# Editing a nanobody against sirohydrochlorin cobaltochelatase

An isoleucine sits in a loop of sirohydrochlorin cobaltochelatase, between the end of a helix and the start of a strand, its hydrophobic side chain followed by a run of acidic residues. The starting nanobody is modelled around this isoleucine, with CDR1 and CDR2 near the helix end and CDR3 reaching along the strand.

Target sequence: MKTRAIVLFAHGARDPRWAEPFNKITERLQSVLIDEEVRLCFLELMKPSLTDTVADIAYLGFKEITIVPLFMAQGGHLREDLPKILAQLREHHPEVKFHQTSAIGDAPELLDAIAQWVINTTRS

Starting nanobody: QVQLVESGGGSVQAGGSLRLSCVASGDTSSILIMGWFRQAPGKEREGVAALSVKYGNTYYADSVKGRFTVSLDNAKNTVYLQMNSLKPEDTALYYCAARRPGTLSGFRPKAYQYWGQGTQVTVSA

Predicted starting complex, target first:
């Protein structure tokens, strides 16, 4: 059994329907990565929070956590809030090795896929 | 509600083979993973093999890799466990299990919501 968890991290919104695409991404990952813990959490307005999610995963005995920010834009949330939250998580969970990927908005392969989707959809 | 019913257990000598079946019925449309767990007396329930219903990829515990094969017949809503080169250590009560979307994941009993009653597999030396 792997001791590594993948944490998808999204902004959140008041309307629960805002999370539907993120739930679908999470479900796909959980279906493919049969032996891995995959969680979805939110910065604000929705539960669970990143802090609560990490606490739960650490309590379960996981030693590595990879945080994947599902943000298109890198505004103040990624630039200011996430570094502060991550610093606190490292301090409170010294037994856990934290990794953070770039946000999806910075992934060239995803930007290419979005552009291609727009091209395909607007040609009909 | 999903119901899972196992069959195909029995007794066999070491080196032999058995095929377990698990028929799923009820509201199966939300099931992500179907798989097999086992529990020997005095031990914790452990994962054996599982497969993704939608994507078809599989996972095997190291102890059974190369000897066991999990497969799915969608037309019959049936998952199979082909067990070859059986060893006395494979003796256990074998459970079919199914996982729907949820907070917990991974190949752990707690991530699975639906369970069969179990079918006994006994491998003699």
């Amino acid at each position: 059994m792997k001791t590594r968890a993948i944490v998808l991290f999204a902004h959140g919104a008041r309307d629960p329907r805002w999370a539907e695409p993120f739930n679908k991404i999470t479900e796909r990952l959980q279906s493919v990565l049969i032996d891995e813990e995959v969680r979805l959490c939110f910065l604000e307005l929705m539960k669970p929070s990143l802090t609560d999610t990490v606490a739960d995963i650490a309590y379960l005995g996981f030693k590595e956590i990879t945080i994947v920010p599902l943000f298109m834009a890198q505004g103040g949330h990624l630039r200011e809030d996430l570094p502060k939250i991550l610093a606190q998580l490292r301090e409170h969970h010294p037994e856990v090795k934290f990794h953070q990927t770039s946000a999806i908005g910075d992934a060239p392969e995803l930007l290419d896929a979005i552009a291609q989707w727009v091209i395909n959809t607007t040609r009909s | 509600q999903v119901q899972l019913v196992e069959s195909g257990g029995g007794s066999v000598q070491a080196g032999g083979s058995l095929r377990l079946s698990c028929v799923a019925s009820g509201d199966t449309s939300s099931i992500l993973i179907m798989g097999w767990f086992r529990q020997a007396p005095g031990k914790e329930r452990e994962g054996v093999a599982a497969l993704s219903v939608k994507y078809g990829n599989t996972y095997y515990a190291d102890s059974v890799k190369g000897r066991f094969t999990v497969s799915l017949d969608n037309a019959k809503n049936t998952v199979y466990l082909q067990m070859n080169s059986l060893k006395p250590e494979d003796t256990a009560l074998y459970y079919c299990a199914a996982r729907r979307p949820g907070t917990l994941s991974g190949f752990r009993p707690k991530a699975y919501q639906y369970w069969g009653q179990g079918t006994q597999v006994t491998v003699s030396a």

All structures and binding effects described here come from computation, and none has been measured. Residues are numbered sequentially along each chain, without an antibody numbering scheme. Each mutant is built from and compared with the template, the best design so far.

## Y112D

Y112D brings a large predicted loss of affinity. The binder's Y112, in CDR3, only grazes target I34, yet with aspartate there the complex cannot be modelled reliably. So faint a contact hardly explains the result. The ring may instead support the fold of CDR3, which a small charged side chain would do poorly.

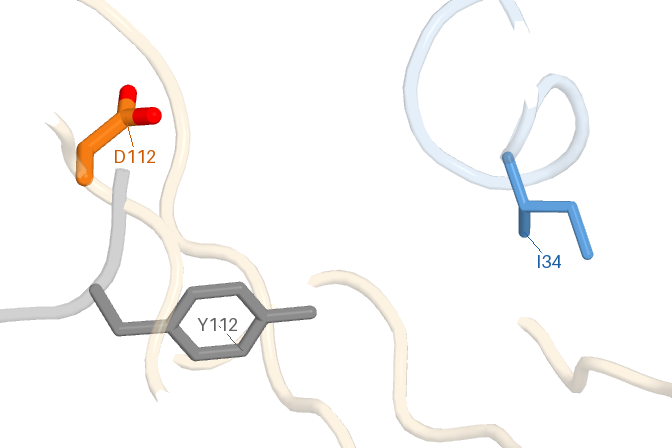
Y112D beside target I34, with the old side chain in gray, the new one in orange and the target in blue. Dashes in these pictures mark polar contacts in a single prediction; some don't hold up in repeat predictions, and the text doesn't count them.

## R108Y

Predicted affinity increases with R108Y. In CDR3, the arginine forms a salt bridge with target E37 and rests against target M1, but it also lies near the positive charge of target R39. Tyrosine keeps the M1 contact, hydrogen-bonds to E37, and packs against both E37 and target F62.

A neutral ring probably suits this mixed patch because it engages the acid and the hydrophobic surface without repelling R39. This mutant becomes the template.

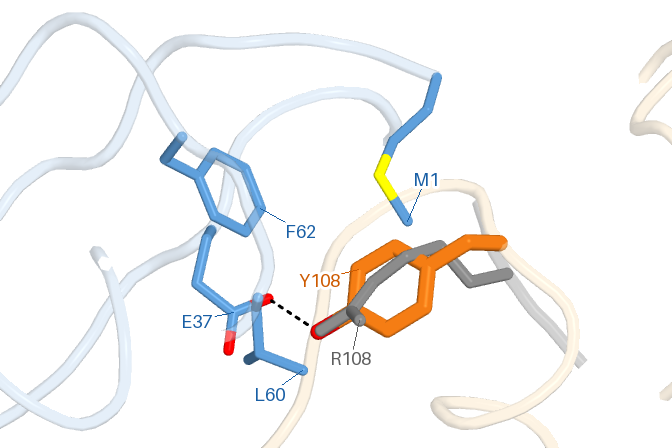
R108Y with target M1, E37, L60 and F62.

## R100I/L104G/Y108R/Q113A

The combination R100I/L104G/Y108R/Q113A gives a predicted loss and is set aside. Binder positions 100 and 113 have no lasting target contact before or after, and position 104 has only marginal ones. Restoring R108 recovers the salt bridge to target E37, but gives up target F62 and again places a positive charge near target R39. Binder T103 also loses its hold on R39.

The reversal at 108 probably contributes, since it undoes the previous gain, but the other edits may share the cost.

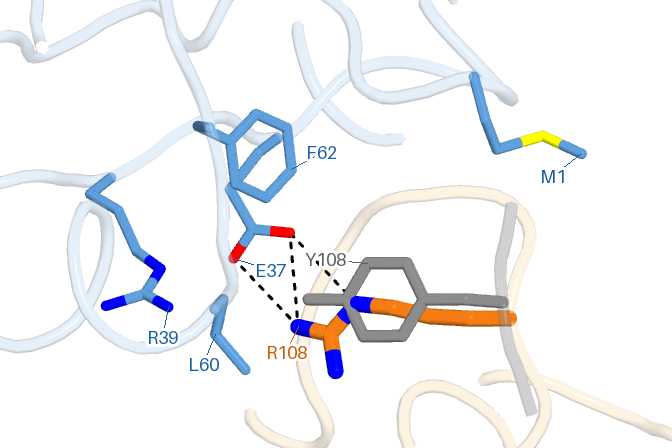
Y108R among target M1, E37, R39, L60 and F62.

## L104S/S105T/G106A/Y108R

With L104S/S105T/G106A/Y108R, predicted affinity decreases sharply. In the template, binder S105 packs against target Q30 and hydrogen-bonds to the backbone of target E36 and V38, while the backbones of binder S105 and G106 bond to target E37.

The mutant has no dependable binding geometry. Extra methyl groups at 105 and 106 could crowd this close approach, though no single edit can be blamed.

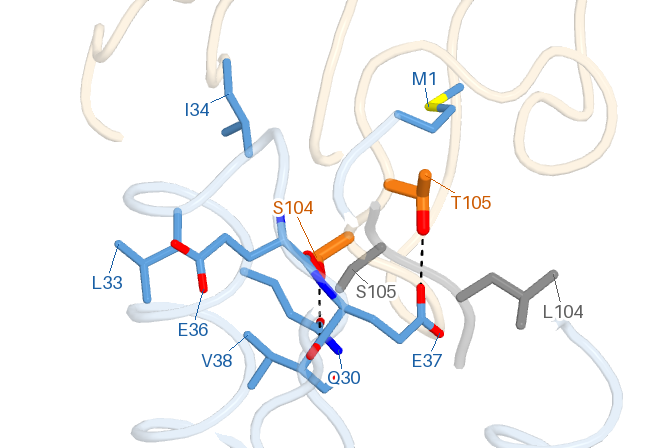
S105T and L104S near target Q30, E36, E37 and V38.

## S52F

S52F causes a large predicted loss. The small hydroxyl-bearing side chain of binder S52, in CDR2, hydrogen-bonds to the backbone of target S31. Phenylalanine cannot make that bond and is probably too bulky for a position so near the helix. No convincing complex emerges, and the template keeps its serine.

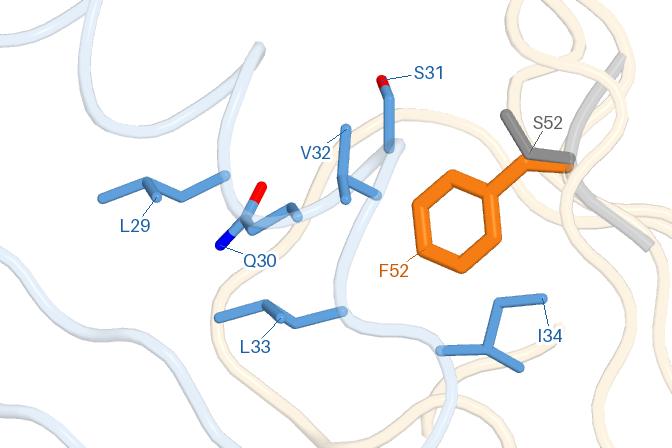
S52F laid onto the template's pose, beside target residues L29 to I34.

## L32R

L32R leaves predicted affinity about the same. Leucine at this CDR1 position packs against target E27, and arginine replaces that contact with a salt bridge. An ion pair must pay for displacing water and restraining a flexible side chain, which may cancel its benefit here. The template is unchanged.

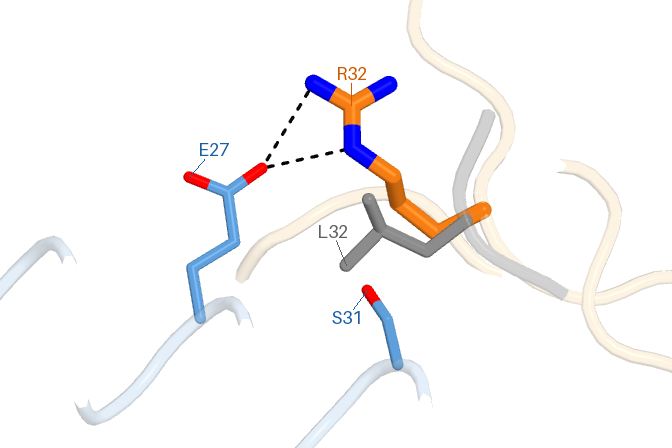
L32R with target E27 and S31.

## I33Y/L51Q/T58S/Y108H

A large predicted loss follows I33Y/L51Q/T58S/Y108H. In the template, binder I33 lies against target S31 and I34, and binder L51 and T58 just brush I34. The mutant cannot be placed with confidence, so its contacts are unknown. Tyrosine may overfill position 33, glutamine may disturb packing beneath CDR2, and histidine may cover target F62 less well, but these effects cannot be separated.

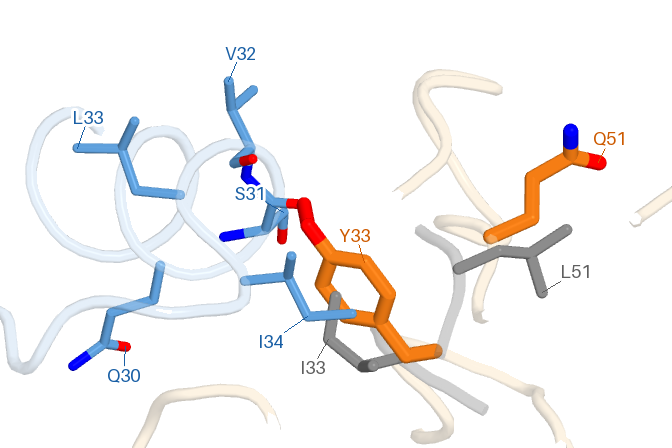
I33Y and L51Q near target residues Q30 to I34.

## I33V/L51G/S52H/Y112N

Predicted affinity decreases steeply for I33V/L51G/S52H/Y112N, and no reliable complex is found. The edits shrink binder side chains around target I34 and replace the serine that bonds to target S31. Both a ring at 52 and a small polar residue at 112 resemble earlier single edits that cost heavily, so several causes are plausible.

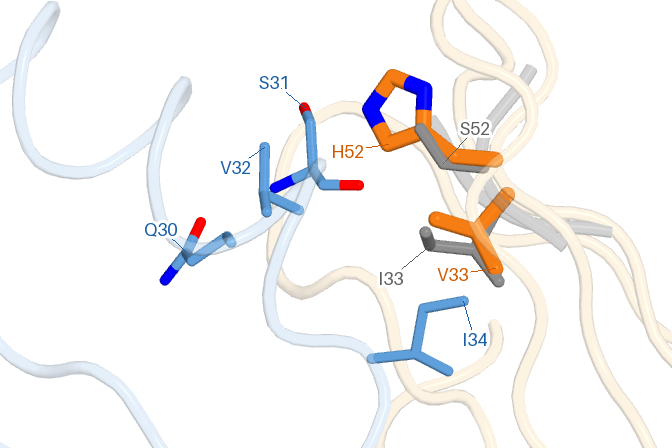
I33V and S52H laid onto the template's pose, with target Q30, S31, V32 and I34.

## G106R

G106R produces a large predicted loss. The binder's glycine hydrogen-bonds through its backbone to target E37, whereas the arginine mutant has no well-defined placement. A positive charge might seem attractive beside the target's acidic D35, E36 and E37, but this part of CDR3 probably needs the compactness or backbone freedom of glycine.

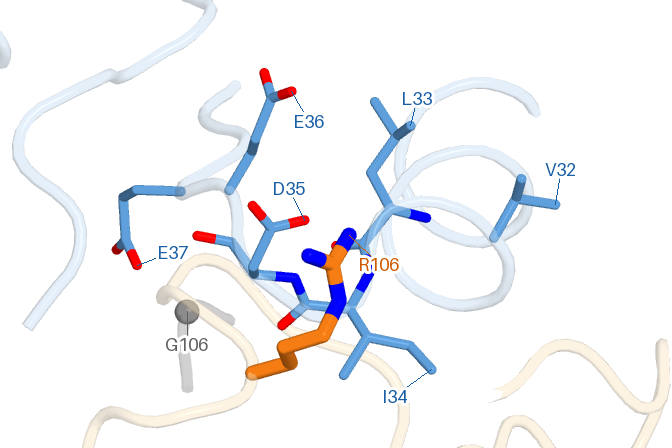
G106R laid onto the template's pose, along target residues V32 to E37.

## L32R/Y59H/T103K/L104F

Together, L32R/Y59H/T103K/L104F yield a predicted gain. Binder K103 keeps threonine's backbone hydrogen bond and packing with target R39 and, despite the nearby like charge, reaches target D56 to form a salt bridge. Binder F104 packs against target L60, which leucine only skimmed. Binder H59 lies against target I34 and D35 as tyrosine did, and binder R32 rests on target S31.

The new CDR3 contacts are the likeliest explanation, especially as L32R alone made little difference, but neither is tested in isolation. All four edits enter the template.

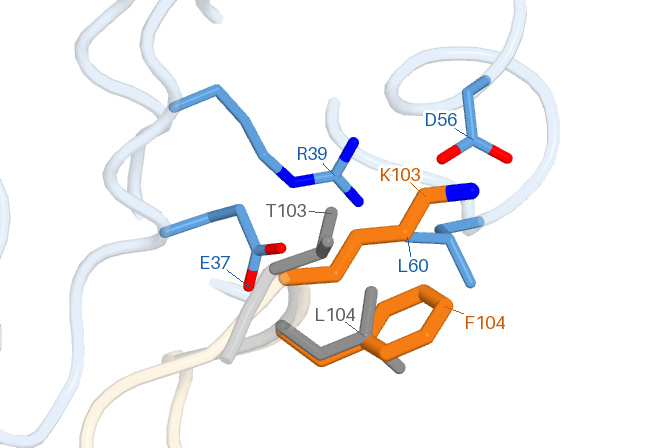
T103K and L104F with target E37, R39, D56 and L60.

## F107G

Predicted affinity decreases greatly with F107G. Binder F107 covers target I34 and D35 and shares a backbone-to-backbone hydrogen bond with I34. Glycine keeps no stable contact, although its backbone could in principle make the same bond. Binder G106 also loses its hydrogen bond to target E37, and binder Y108 its packing there, suggesting that the ring anchors this stretch of CDR3.

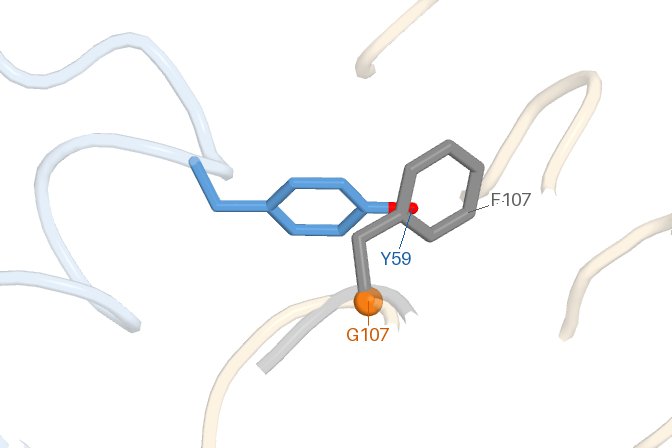
F107G, with the template laid onto the mutant's pose and the target's Y59 drawn.

## R32P/S52T/Y55H/F107Y

The result of R32P/S52T/Y55H/F107Y is a large predicted loss, with no trustworthy model of the complex. In the template, binder R32, S52 and Y55 all meet target S31, with Y55 also on target V32, while binder F107 sits against the target loop. Proline may distort CDR1, threonine may crowd the helix, and the more polar rings may pack less well. The individual effects remain unresolved.

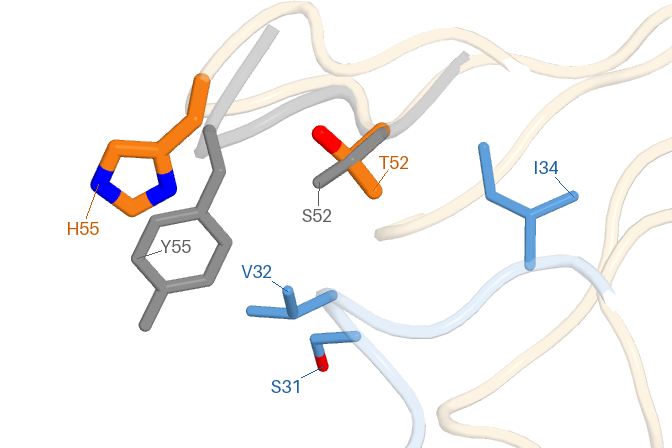
Y55H and S52T laid onto the template's pose, beside target S31, V32 and I34.

## S105G

S105G leads to a steep decrease in predicted affinity. Glycine preserves the backbone hydrogen bond to target E37 but loses serine's packing against target Q30 and its bonds to the backbone of target E36 and V38. The salt bridge from binder K103 to target D56 also disappears. The hydroxyl appears to help align CDR3 with the target strand.

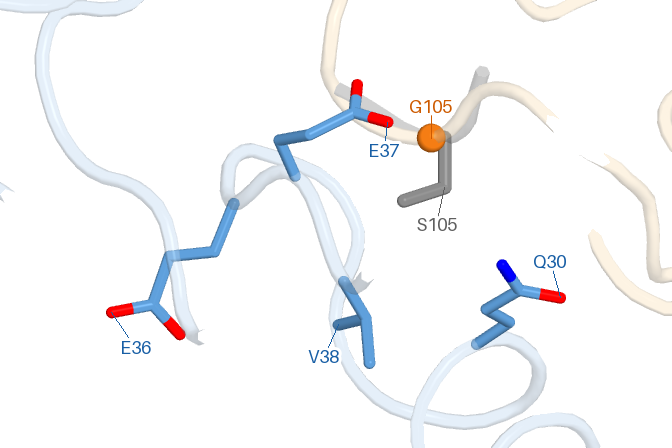
S105G with target Q30, E36, E37 and V38.

## Y112F

Y112F gives a predicted gain and is carried into the template. Tyrosine makes only glancing contact with target I34, and phenylalanine has no persistent target contact. Some contacts elsewhere even lapse, including the bond from binder S105 to target E36, so the interface does not explain the gain. Given the loss with aspartate, a hydrophobic ring here may serve the nanobody's own packing.

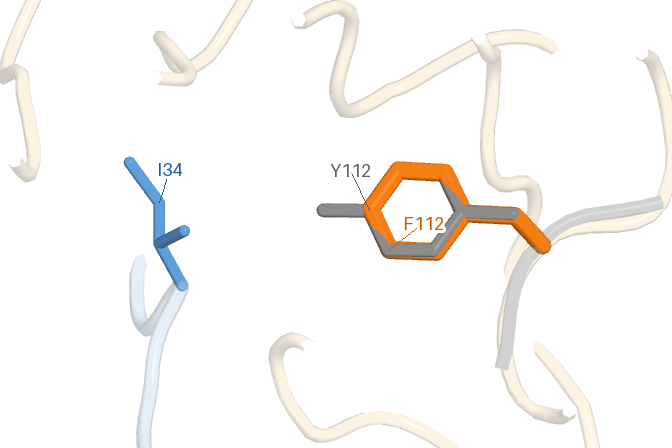
Y112F beside target I34.

## F107V

With F107V, predicted affinity decreases. Valine still packs against target I34 and D35, but the backbone hydrogen bond to I34 is lost, as are the bonds from binder R99 to target L33 and from binder G106 to target E37. The smaller hydrophobic side chain seems to do part of the ring's job, where glycine did none. F107 stays.

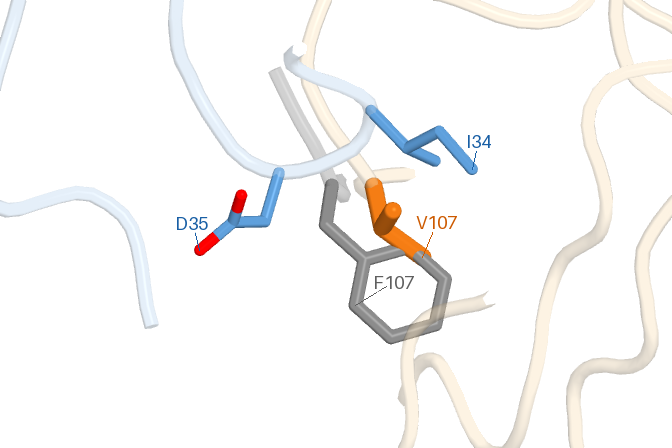
F107V with target I34 and D35.

## The final design and what the target wants

The best design carries L32R/Y59H/T103K/L104F/R108Y/Y112F. It shows a large predicted gain over the starting nanobody, and its interface is modelled with confidence.

Final nanobody: QVQLVESGGGSVQAGGSLRLSCVASGDTSSIRIMGWFRQAPGKEREGVAALSVKYGNTHYADSVKGRFTVSLDNAKNTVYLQMNSLKPEDTALYYCAARRPGKFSGFYPKAFQYWGQGTQVTVSA

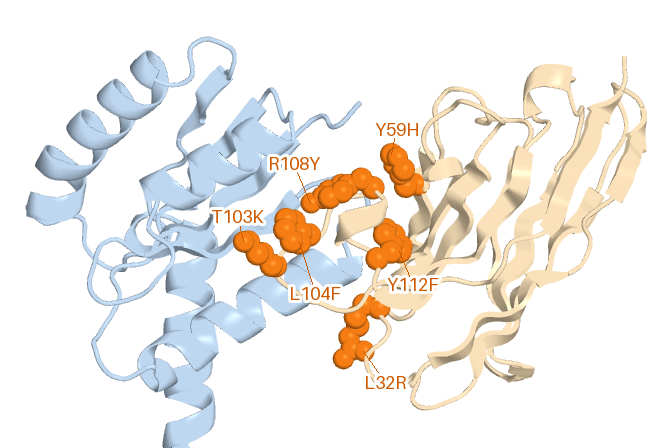
The final complex, with the target in pale blue, the binder in pale orange and side chains that differ from the start as orange spheres.

The predictions favor a binder whose CDR3 follows the target closely from I34 to R39. At its core are serine at 105 to bond with the target backbone, glycine at 106 for a close fit, and phenylalanine at 107 to cover target I34 and D35. In CDR2, they favor a small hydrogen-bonding serine at 52 against the helix end.

Around that core, the predictions prefer tyrosine to arginine at binder position 108, facing target E37 and F62, and phenylalanine at 112, probably for internal support. Lysine at 103 and phenylalanine at 104 extend the interface to target D56 and L60, though they are favored only as part of a group.

The changes to avoid, by these predictions, are bulk at binder positions 52 and 106, removal of the hydroxyl at 105, and loss of the ring at 107 or 112. A salt bridge alone does not ensure a predicted gain, and preserving the close fit to the target backbone appears to matter more.